Mutating a helical minibinder against a hydrogenase maturation protease

The starting design is a 79-residue helical minibinder, and its target is a hydrogenase maturation protease from Planctomycetota, possibly a single domain of that protein. The binder has no reliable pose on the target, so we cannot yet say which residues form an interface. All structures and binding effects here are computed, and none is measured.

Target: MTVHSPTGSGVISRPKVIGVGNRCRCDDGAGFAVIERIRARRPHLCVVEASGEGASLMELWKPGDEVVLVDAVRSGSAPGRIHRLDALRERIPSGFFHYSTHAFSVAEAIEMARALDLLPSRLIVYGIEGANFSAGTEMSPDVTNAVETLVDRILAEFEDQANTVIESTEVSHA

Starting design: MNHEVFAKLLELIREFKSGRSSDKIIEIINEIASDITNGHSFKKIFKILIKKIRKKGANDEKAKKLVKALKKLEKEVVD

Co-folded model of the target and the binder:
């Protein structure tokens, strides 16, 4: 029996990376920095910029999409910390997105879409802890480093999908 | 973000899904109308909700009543 083709599932999955932010608010540019680097390294991967306005955000995905969303957060953790949430398996914690200039923002959009059965097939939310959200265009060093780490992490997820037929079954290296 | 408005929108959707009283749903909509202070930022959300509810429950009397109430609210927050 040959290996089952991943394309034989009949599901058309469309990877999409949504970067949320504001280039004029220092570390609030982190989501855009991530998708700019992804676009440069994987130009065929769908990447989208968003302001974080929630109703518009809900229109950026369809039920069949596989979405990674990246936003800067201010949650009280150390700057540059990367948070990961699987929005299909867990609810967004209260206060995770403390920073918002919109009446309806990222966390609200996700919870509204969940209530309306409009979430995509997969929604992974990455938060990069920011240090400085003042007016300005420069990201802090810790956030810049986190951007580079997250780009590699996201690209590896999609590359791992292409390598699903690796013959290692249970190799543990402690 | 108007957290009270958002919470009431979620409650409204849950009441609709549960199949509970239409009067309770209308009451929640009226509370939302009285609480909105920046209603134009919710206008797009109301359009999305109306479209989704119509698609899901086209011949459901509860869905029709909810759509009517949401359209009234949308009109009030635009003005």
């Amino acid at each position: 029996m040959t290996v089952h083709s991943p394309t034989g599932s009949g599901v058309i999955s469309r990877p999409k990376v949504i970067g949320v932010g504001n280039r004029c608010r220092c570390d609030d540019g982190a989501g855009f920095a991530v998708i700019e680097r992804i676009r440069a390294r994987r130009p065929h991967l769908c990447v989208v910029e968003a302001s974080g306005e929630g109703a518009s955000l809900m229109e950026l995905w369809k039920p069949g999409d596989e979405v990674v969303l990246v936003d800067a957060v201010r949650s009280g953790s150390a700057p540059g910390r990367i948070h990961r949430l699987d929005a299909l398996r867990e609810r967004i914690p209260s206060g995770f997105f403390h920073y918002s200039t919109h009446a309806f923002s990222v966390a609200e959009a996700i919870e509204m879409a969940r209530a309306l059965d409009l979430l995509p097939s997969r929604l992974i939310v990455y938060g990069i802890e920011g240090a400085n959200f003042s007016a300005g265009t420069e990201m802090s060093p810790d956030v810049t480093n986190a951007v580079e780490t997250l780009v590699d992490r996201i690209l590896a997820e999609f590359e791992d999908q292409a390598n699903t037929v690796i013959e290692s079954t249970e190799v543990s290296h402690a | 973000m108007n957290h009270e408005v958002f919470a009431k929108l979620l409650e409204l959707i849950r009441e609709f899904k549960s199949g509970r009283s239409s009067d309770k749903i209308i009451e929640i909509i009226n509370e939302i109308a009285s609480d909105i202070t920046n209603g134009h930022s919710f206008k797009k959300i109301f359009k999305i909700l109306i479209k989704k509810i119509r698609k899901k429950g086209a011949n459901d009397e509860k869905a029709k009543k909810l759509v009517k109430a949401l359209k009234k609210l949308e009109k009030e927050v635009v003005d």

Each variant is built on the current lead, the best design so far, and compared with it. Mutations are always in the binder.

Variant 1. L10A/K17Y shortens a leucine and replaces a lysine with an aromatic residue, both in helix 1. Neither original residue has a known partner on the target. Predicted binding is reduced, and the binder still finds no dependable position. Losing hydrophobic surface or positive charge could be responsible, but no contacts are available to decide.

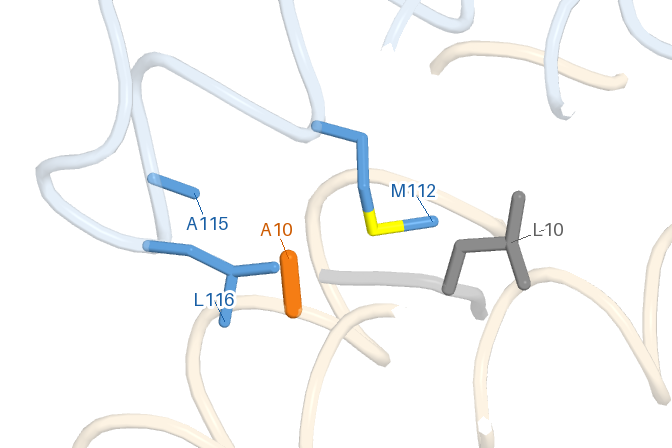
L10A near target M112, A115 and L116, with the old binder laid onto the new pose; in close-ups the old side chain is gray, the new one orange and the target's residues blue. In every panel, a dashed line is a polar contact in that particular model; the text follows the consensus of the predictions, so the two can differ.

Variant 2. M1Q/L9Y makes the N-terminal residue polar and puts a tyrosine into helix 1, again at positions with no established contacts. Computed binding goes down. The pose remains uncertain, so the loss cannot be traced to the interface.

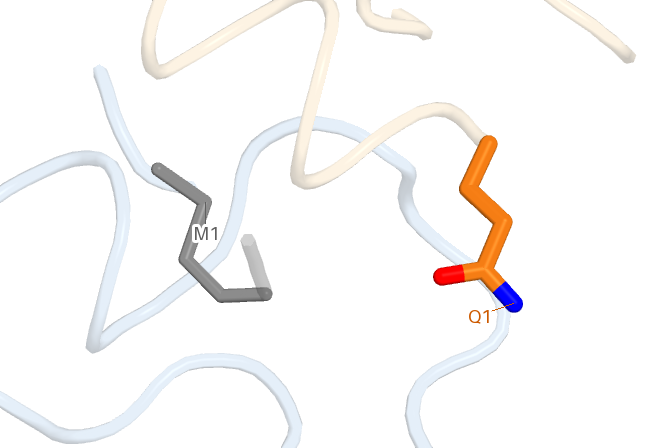
M1Q, with the old binder laid onto the new pose and no target residue near enough to draw.

Variant 3. F6V/K52R trades an aromatic ring in helix 1 for a small branched side chain and exchanges one basic residue for another in helix 3. Neither F6 nor K52 can be assigned a partner. The pair is predicted to destabilize the complex, which still lacks a defined geometry. Valine offers much less packing surface than phenylalanine, though its effect cannot be separated from that of the arginine.

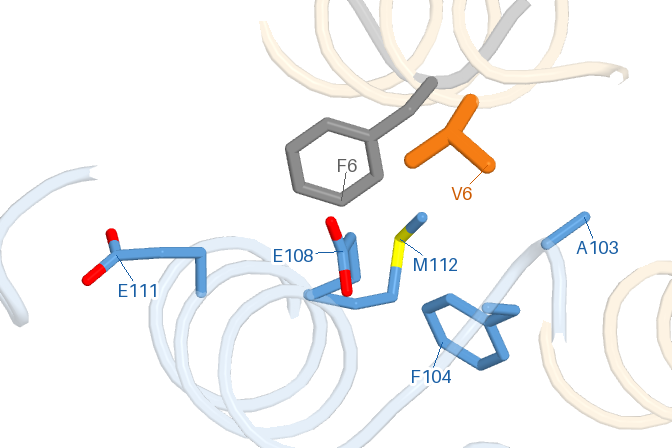
F6V with target A103, F104, E108, E111 and M112.

Variant 4. F42M replaces a rigid ring in helix 3, whose contacts are unknown, with a flexible hydrophobic chain. Predicted binding is reduced. This mutation stands alone, so phenylalanine appears preferable to methionine here, but without a trustworthy pose the reason stays open.

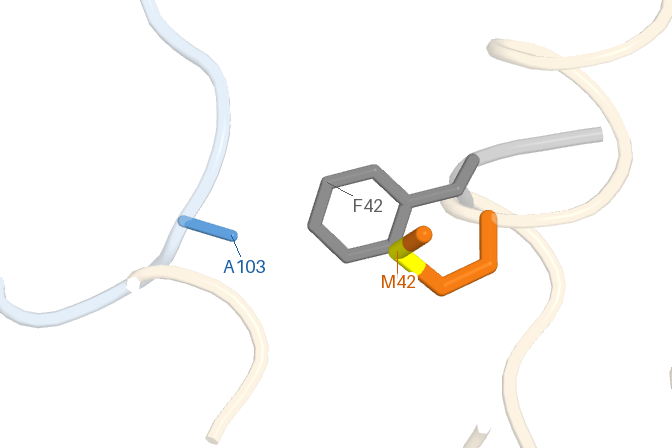
F42M beside target A103.

Variant 5. F6L/L10S/I45A/L49A shrinks hydrophobic side chains in helices 1 and 3, none with a settled place on the target. Computed binding falls, and no clear pose emerges. Removing so much nonpolar surface could weaken either a binding face or the binder's own core.

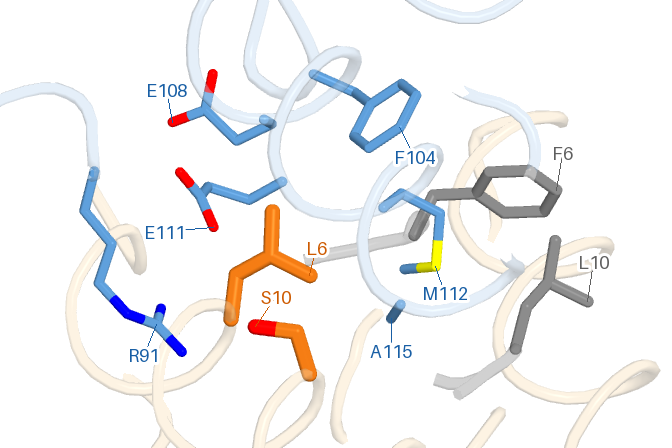
F6L and L10S with target R91, F104, E108, E111, M112 and A115, the old binder laid onto the new pose.

Variant 6. L9H/F42Y adds polarity at hydrophobic positions in helices 1 and 3, whose partners are likewise undefined. The variant is predicted to destabilize the complex, and its placement is still unreliable. Polar groups are costly to bury without hydrogen-bond partners, but that is only a guess at the cause.

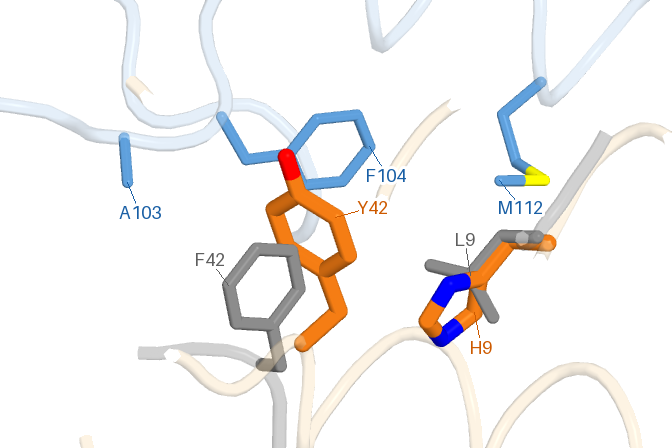
F42Y and L9H with target A103, F104 and M112.

Variant 7. I13V/I45L removes a methyl group in helix 1 and moves a side-chain branch in helix 3. Neither isoleucine has assignable contacts. Predicted binding is improved, and the binder now takes up a well-defined pose. V13 rests against target M112, A115 and L116, while L45 meets target F104. These residues form a hydrophobic patch, and the reshaped side chains probably let both helices settle onto it, though neither mutation can take the credit alone. This variant becomes the current lead.

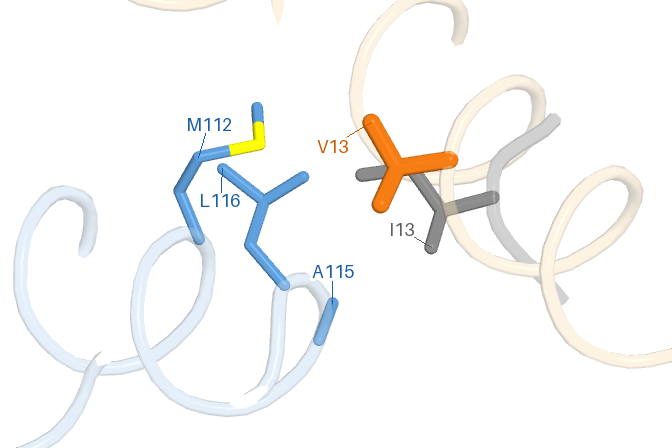
I13V with target M112, A115 and L116.

Variant 8. F6I changes a helix 1 ring that lies against target F104, E108 and M112. Computed binding goes down. Isoleucine keeps F104 and E108 but no longer reaches M112. Since it is also hydrophobic, the likely requirement is the reach and broad face of the ring. That would fit the earlier losses with valine and leucine here, although those came with other mutations.

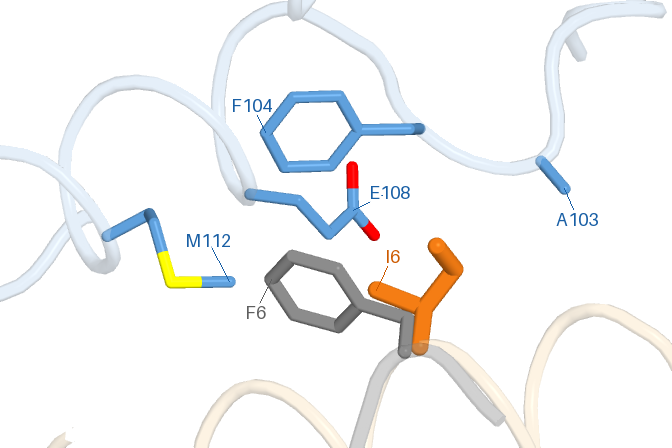
F6I with target A103, F104, E108 and M112.

Variant 9. K52Q neutralizes a helix 3 lysine that leans on target L118. Predicted binding is improved by a large margin. Glutamine keeps the L118 contact, and binder N2 now touches target A103. So small a change in contacts does not explain the size of the gain. One plausible reason is that a neutral amide costs less than a charged amine to shield from water beside a leucine. K52Q joins the current lead.

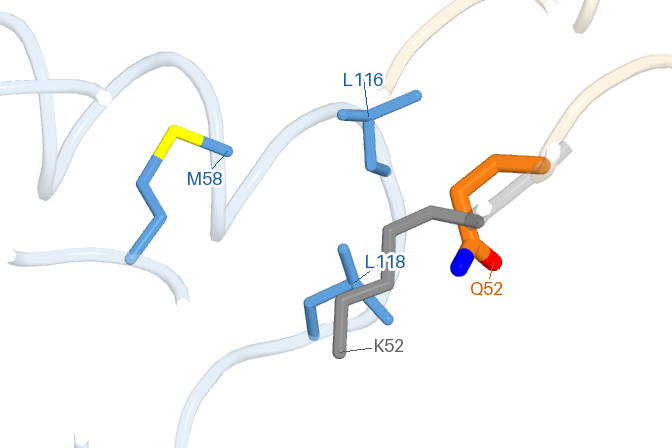
K52Q with target M58, L116 and L118.

Variant 10. V13L enlarges the helix 1 residue that, in the current lead, contacts target A115 and L116. The mutation is predicted to destabilize the complex, even though leucine keeps those partners and also reaches M112. The space probably suits a compact side chain, with extra bulk disturbing the fit of the helix. The earlier gain on replacing isoleucine is consistent with this.

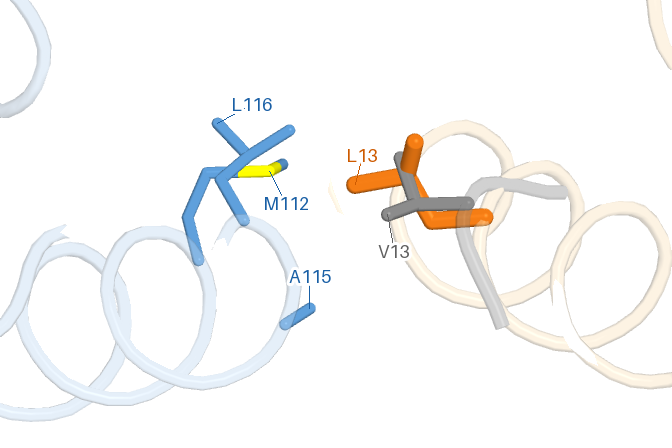
V13L with target M112, A115 and L116.

Variant 11. R14M/F42V/K44R/K56Y alters residues in helices 1 and 3. R14 forms a salt bridge with target E111, and F42 grazes target F104. K44 lies against target A55, hydrogen-bonds to S56 and pairs with E59, while K56 pairs with target D117 and hydrogen-bonds to the L116 backbone. Computed binding drops. M14 has no persistent partner, and V42 only brushes A103. R44 keeps the E59 salt bridge and still touches A55 and S56, but loses the hydrogen bond to S56. Y56 keeps the backbone bond and holds D117 through a hydrogen bond alone. Binder S41 gains packing and a hydrogen bond with target E53. Weaker charge pairing may outweigh that gain, but no single mutation can be blamed.

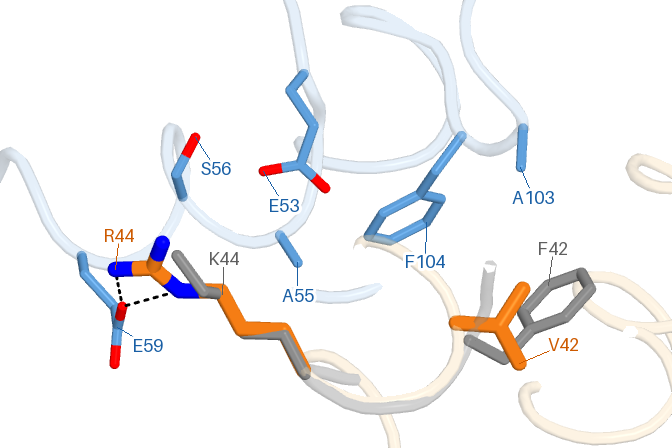
K44R and F42V with target E53, A55, S56, E59, A103 and F104.

Variant 12. S41E/D79N changes a loop serine that only skims target A103, along with the C-terminal residue, which has no lasting target contact. Predicted binding is essentially unchanged. E41 sits more firmly against A103, and N79 remains uninvolved. An alanine offers no charge for glutamate to pair with, which may be why the closer contact brings no benefit. The current lead stays.

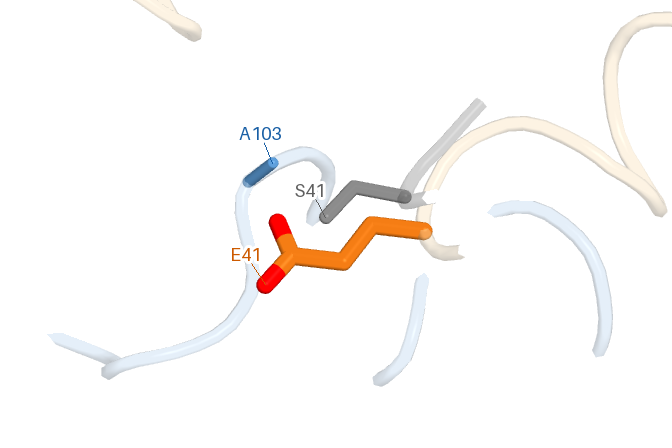
S41E beside target A103.

Variant 13. S18A/R20K/S41G/L49I combines changes at the end of helix 1, in the loops and in helix 3. S18 and R20 make no regular target contact, S41 skims target A103, and L49 rests on target L116. Computed binding goes up. A18 and K20 stay out of the interface, G41 lightly touches E53 and A103, and I49 spans M112 and L116. Elsewhere, binder H3 gains a hydrogen bond to target E108, F42 settles onto F104 and L45 reaches M58, while N2 leaves A103. The binder seems to seat more snugly, perhaps through the shape of I49 or the flexibility of G41, though their effects are not separated. All four mutations are carried forward.

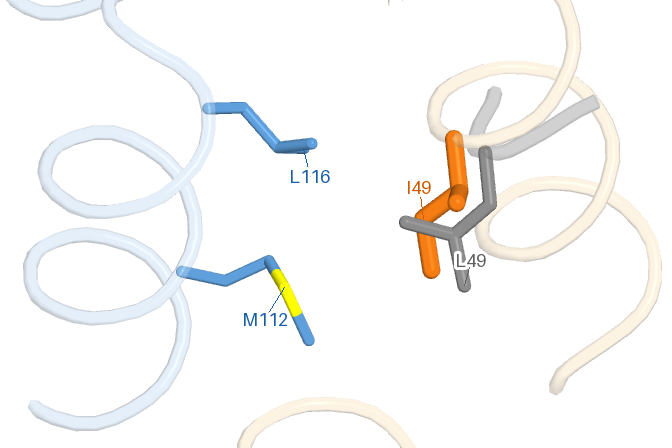
L49I with target M112 and L116.

Variant 14. M1L/L10I/K17H/K44Q changes the N-terminus, which has no steady partner, and residues in helices 1 and 3. L10 contacts target M112, and K17 pairs with target D117 and hydrogen-bonds to the A115 backbone. K44 lies along target A55 and E59, with a hydrogen bond to S56 and a salt bridge to E59. Predicted binding is reduced. L1 stays free and I10 adds E111, while H17 keeps the backbone bond but loses D117. Q44 retains A55, loses S56 and holds E59 only by a hydrogen bond. The H3 bond to E108 and the F42 packing on F104 also disappear. Losing the lysine salt bridges is a likely cause, although neither is tested alone.

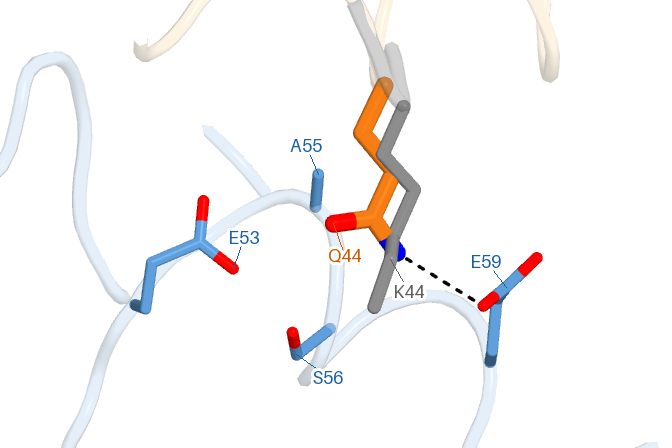
K44Q with target E53, A55, S56 and E59.

Variant 15. R14L removes a helix 1 arginine that pairs with target E111 but also lies near the positive charge of target R91. Computed binding stays about level. Leucine gives up both interactions and packs against A115. Relief from repulsion and the new packing may offset the lost salt bridge, which also suggests that losing this charge need not explain the drop in variant 11. The current lead keeps R14.

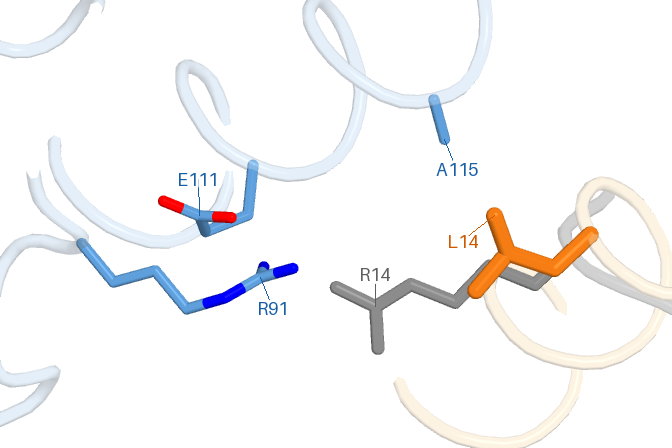
R14L with target R91, E111 and A115.

Variant 16. K24E/G57D introduces acidic residues in helix 2 and in the loop after helix 3, at positions with no stable target contact. The pair is predicted to destabilize the complex. Neither new residue engages the target, yet F42 loses its packing on target F104, and Q52 loses a hydrogen bond that it makes to the target L116 backbone in the current lead. The effect is presumably indirect: negative charge may be unwelcome near an acidic site, or the loop may need glycine's backbone freedom.

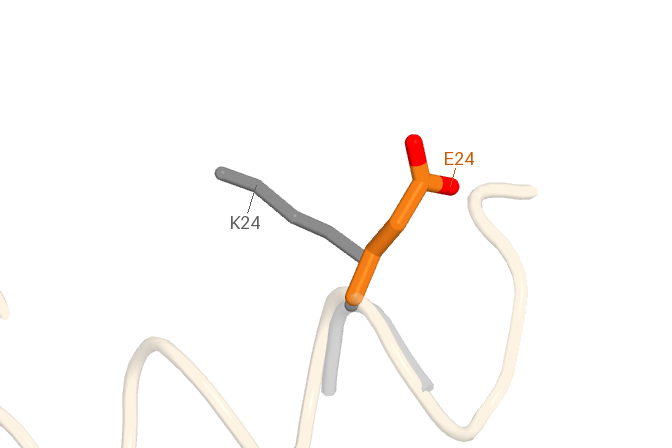
K24E, with no target residue near enough to draw.

Variant 17. H40K/K51R changes a loop histidine that just brushes target A103 and a helix 3 lysine with no consistent partner. Predicted binding is about the same. K40 remains marginal, R51 forms a salt bridge with target E59, and binder N2 regains A103. The new bridge may add little because K44 already pairs with E59. These mutations are not kept.

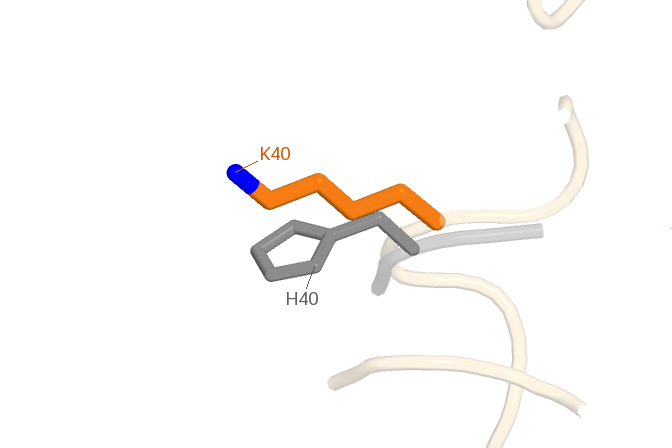
H40K, with no target residue close enough to be shown.

The best design overall is variant 13, which carries I13V/S18A/R20K/S41G/I45L/L49I/K52Q. Its predicted binding is greatly improved over the start, and its interface is modelled with confidence.

Final design: MNHEVFAKLLELVREFKAGKSSDKIIEIINEIASDITNGHGFKKLFKIIIKQIRKKGANDEKAKKLVKALKKLEKEVVD

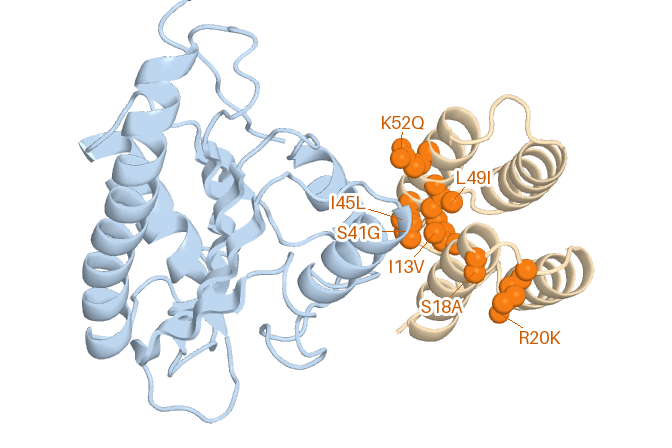
The final complex, with the target pale blue, the binder pale orange and side chains that differ from the start as orange spheres.

For this target, the predictions favor binder helices 1 and 3 covering the hydrophobic patch formed by target M58, F104, M112, A115, L116 and L118. In helix 1 they favor a large aromatic at position 6 and a compact valine at 13, with L10 lying on target M112. In helix 3, the best design uses F42 against target A103 and F104, and aliphatic L45, I48 and I49 across the patch and its edge, though I48 is never varied. The clearest single predicted gain comes from neutral glutamine in place of lysine at 52, beside target L116 and L118.

Around the patch, the predictions favor keeping binder K44 opposite target E59, and K17 and K56 opposite target D117, although that evidence comes from combined mutations. Binder H3 adds a hydrogen bond to target E108, and position 14 accepts arginine or leucine. The predictions argue against a smaller residue at 6, leucine at 13, methionine at 42, broad trimming of the hydrophobic face, and acidic residues at 24 and 57 together. An extra contact is not enough by itself: it appears to help when the side chain fits the available space and leaves the rest of the interface intact.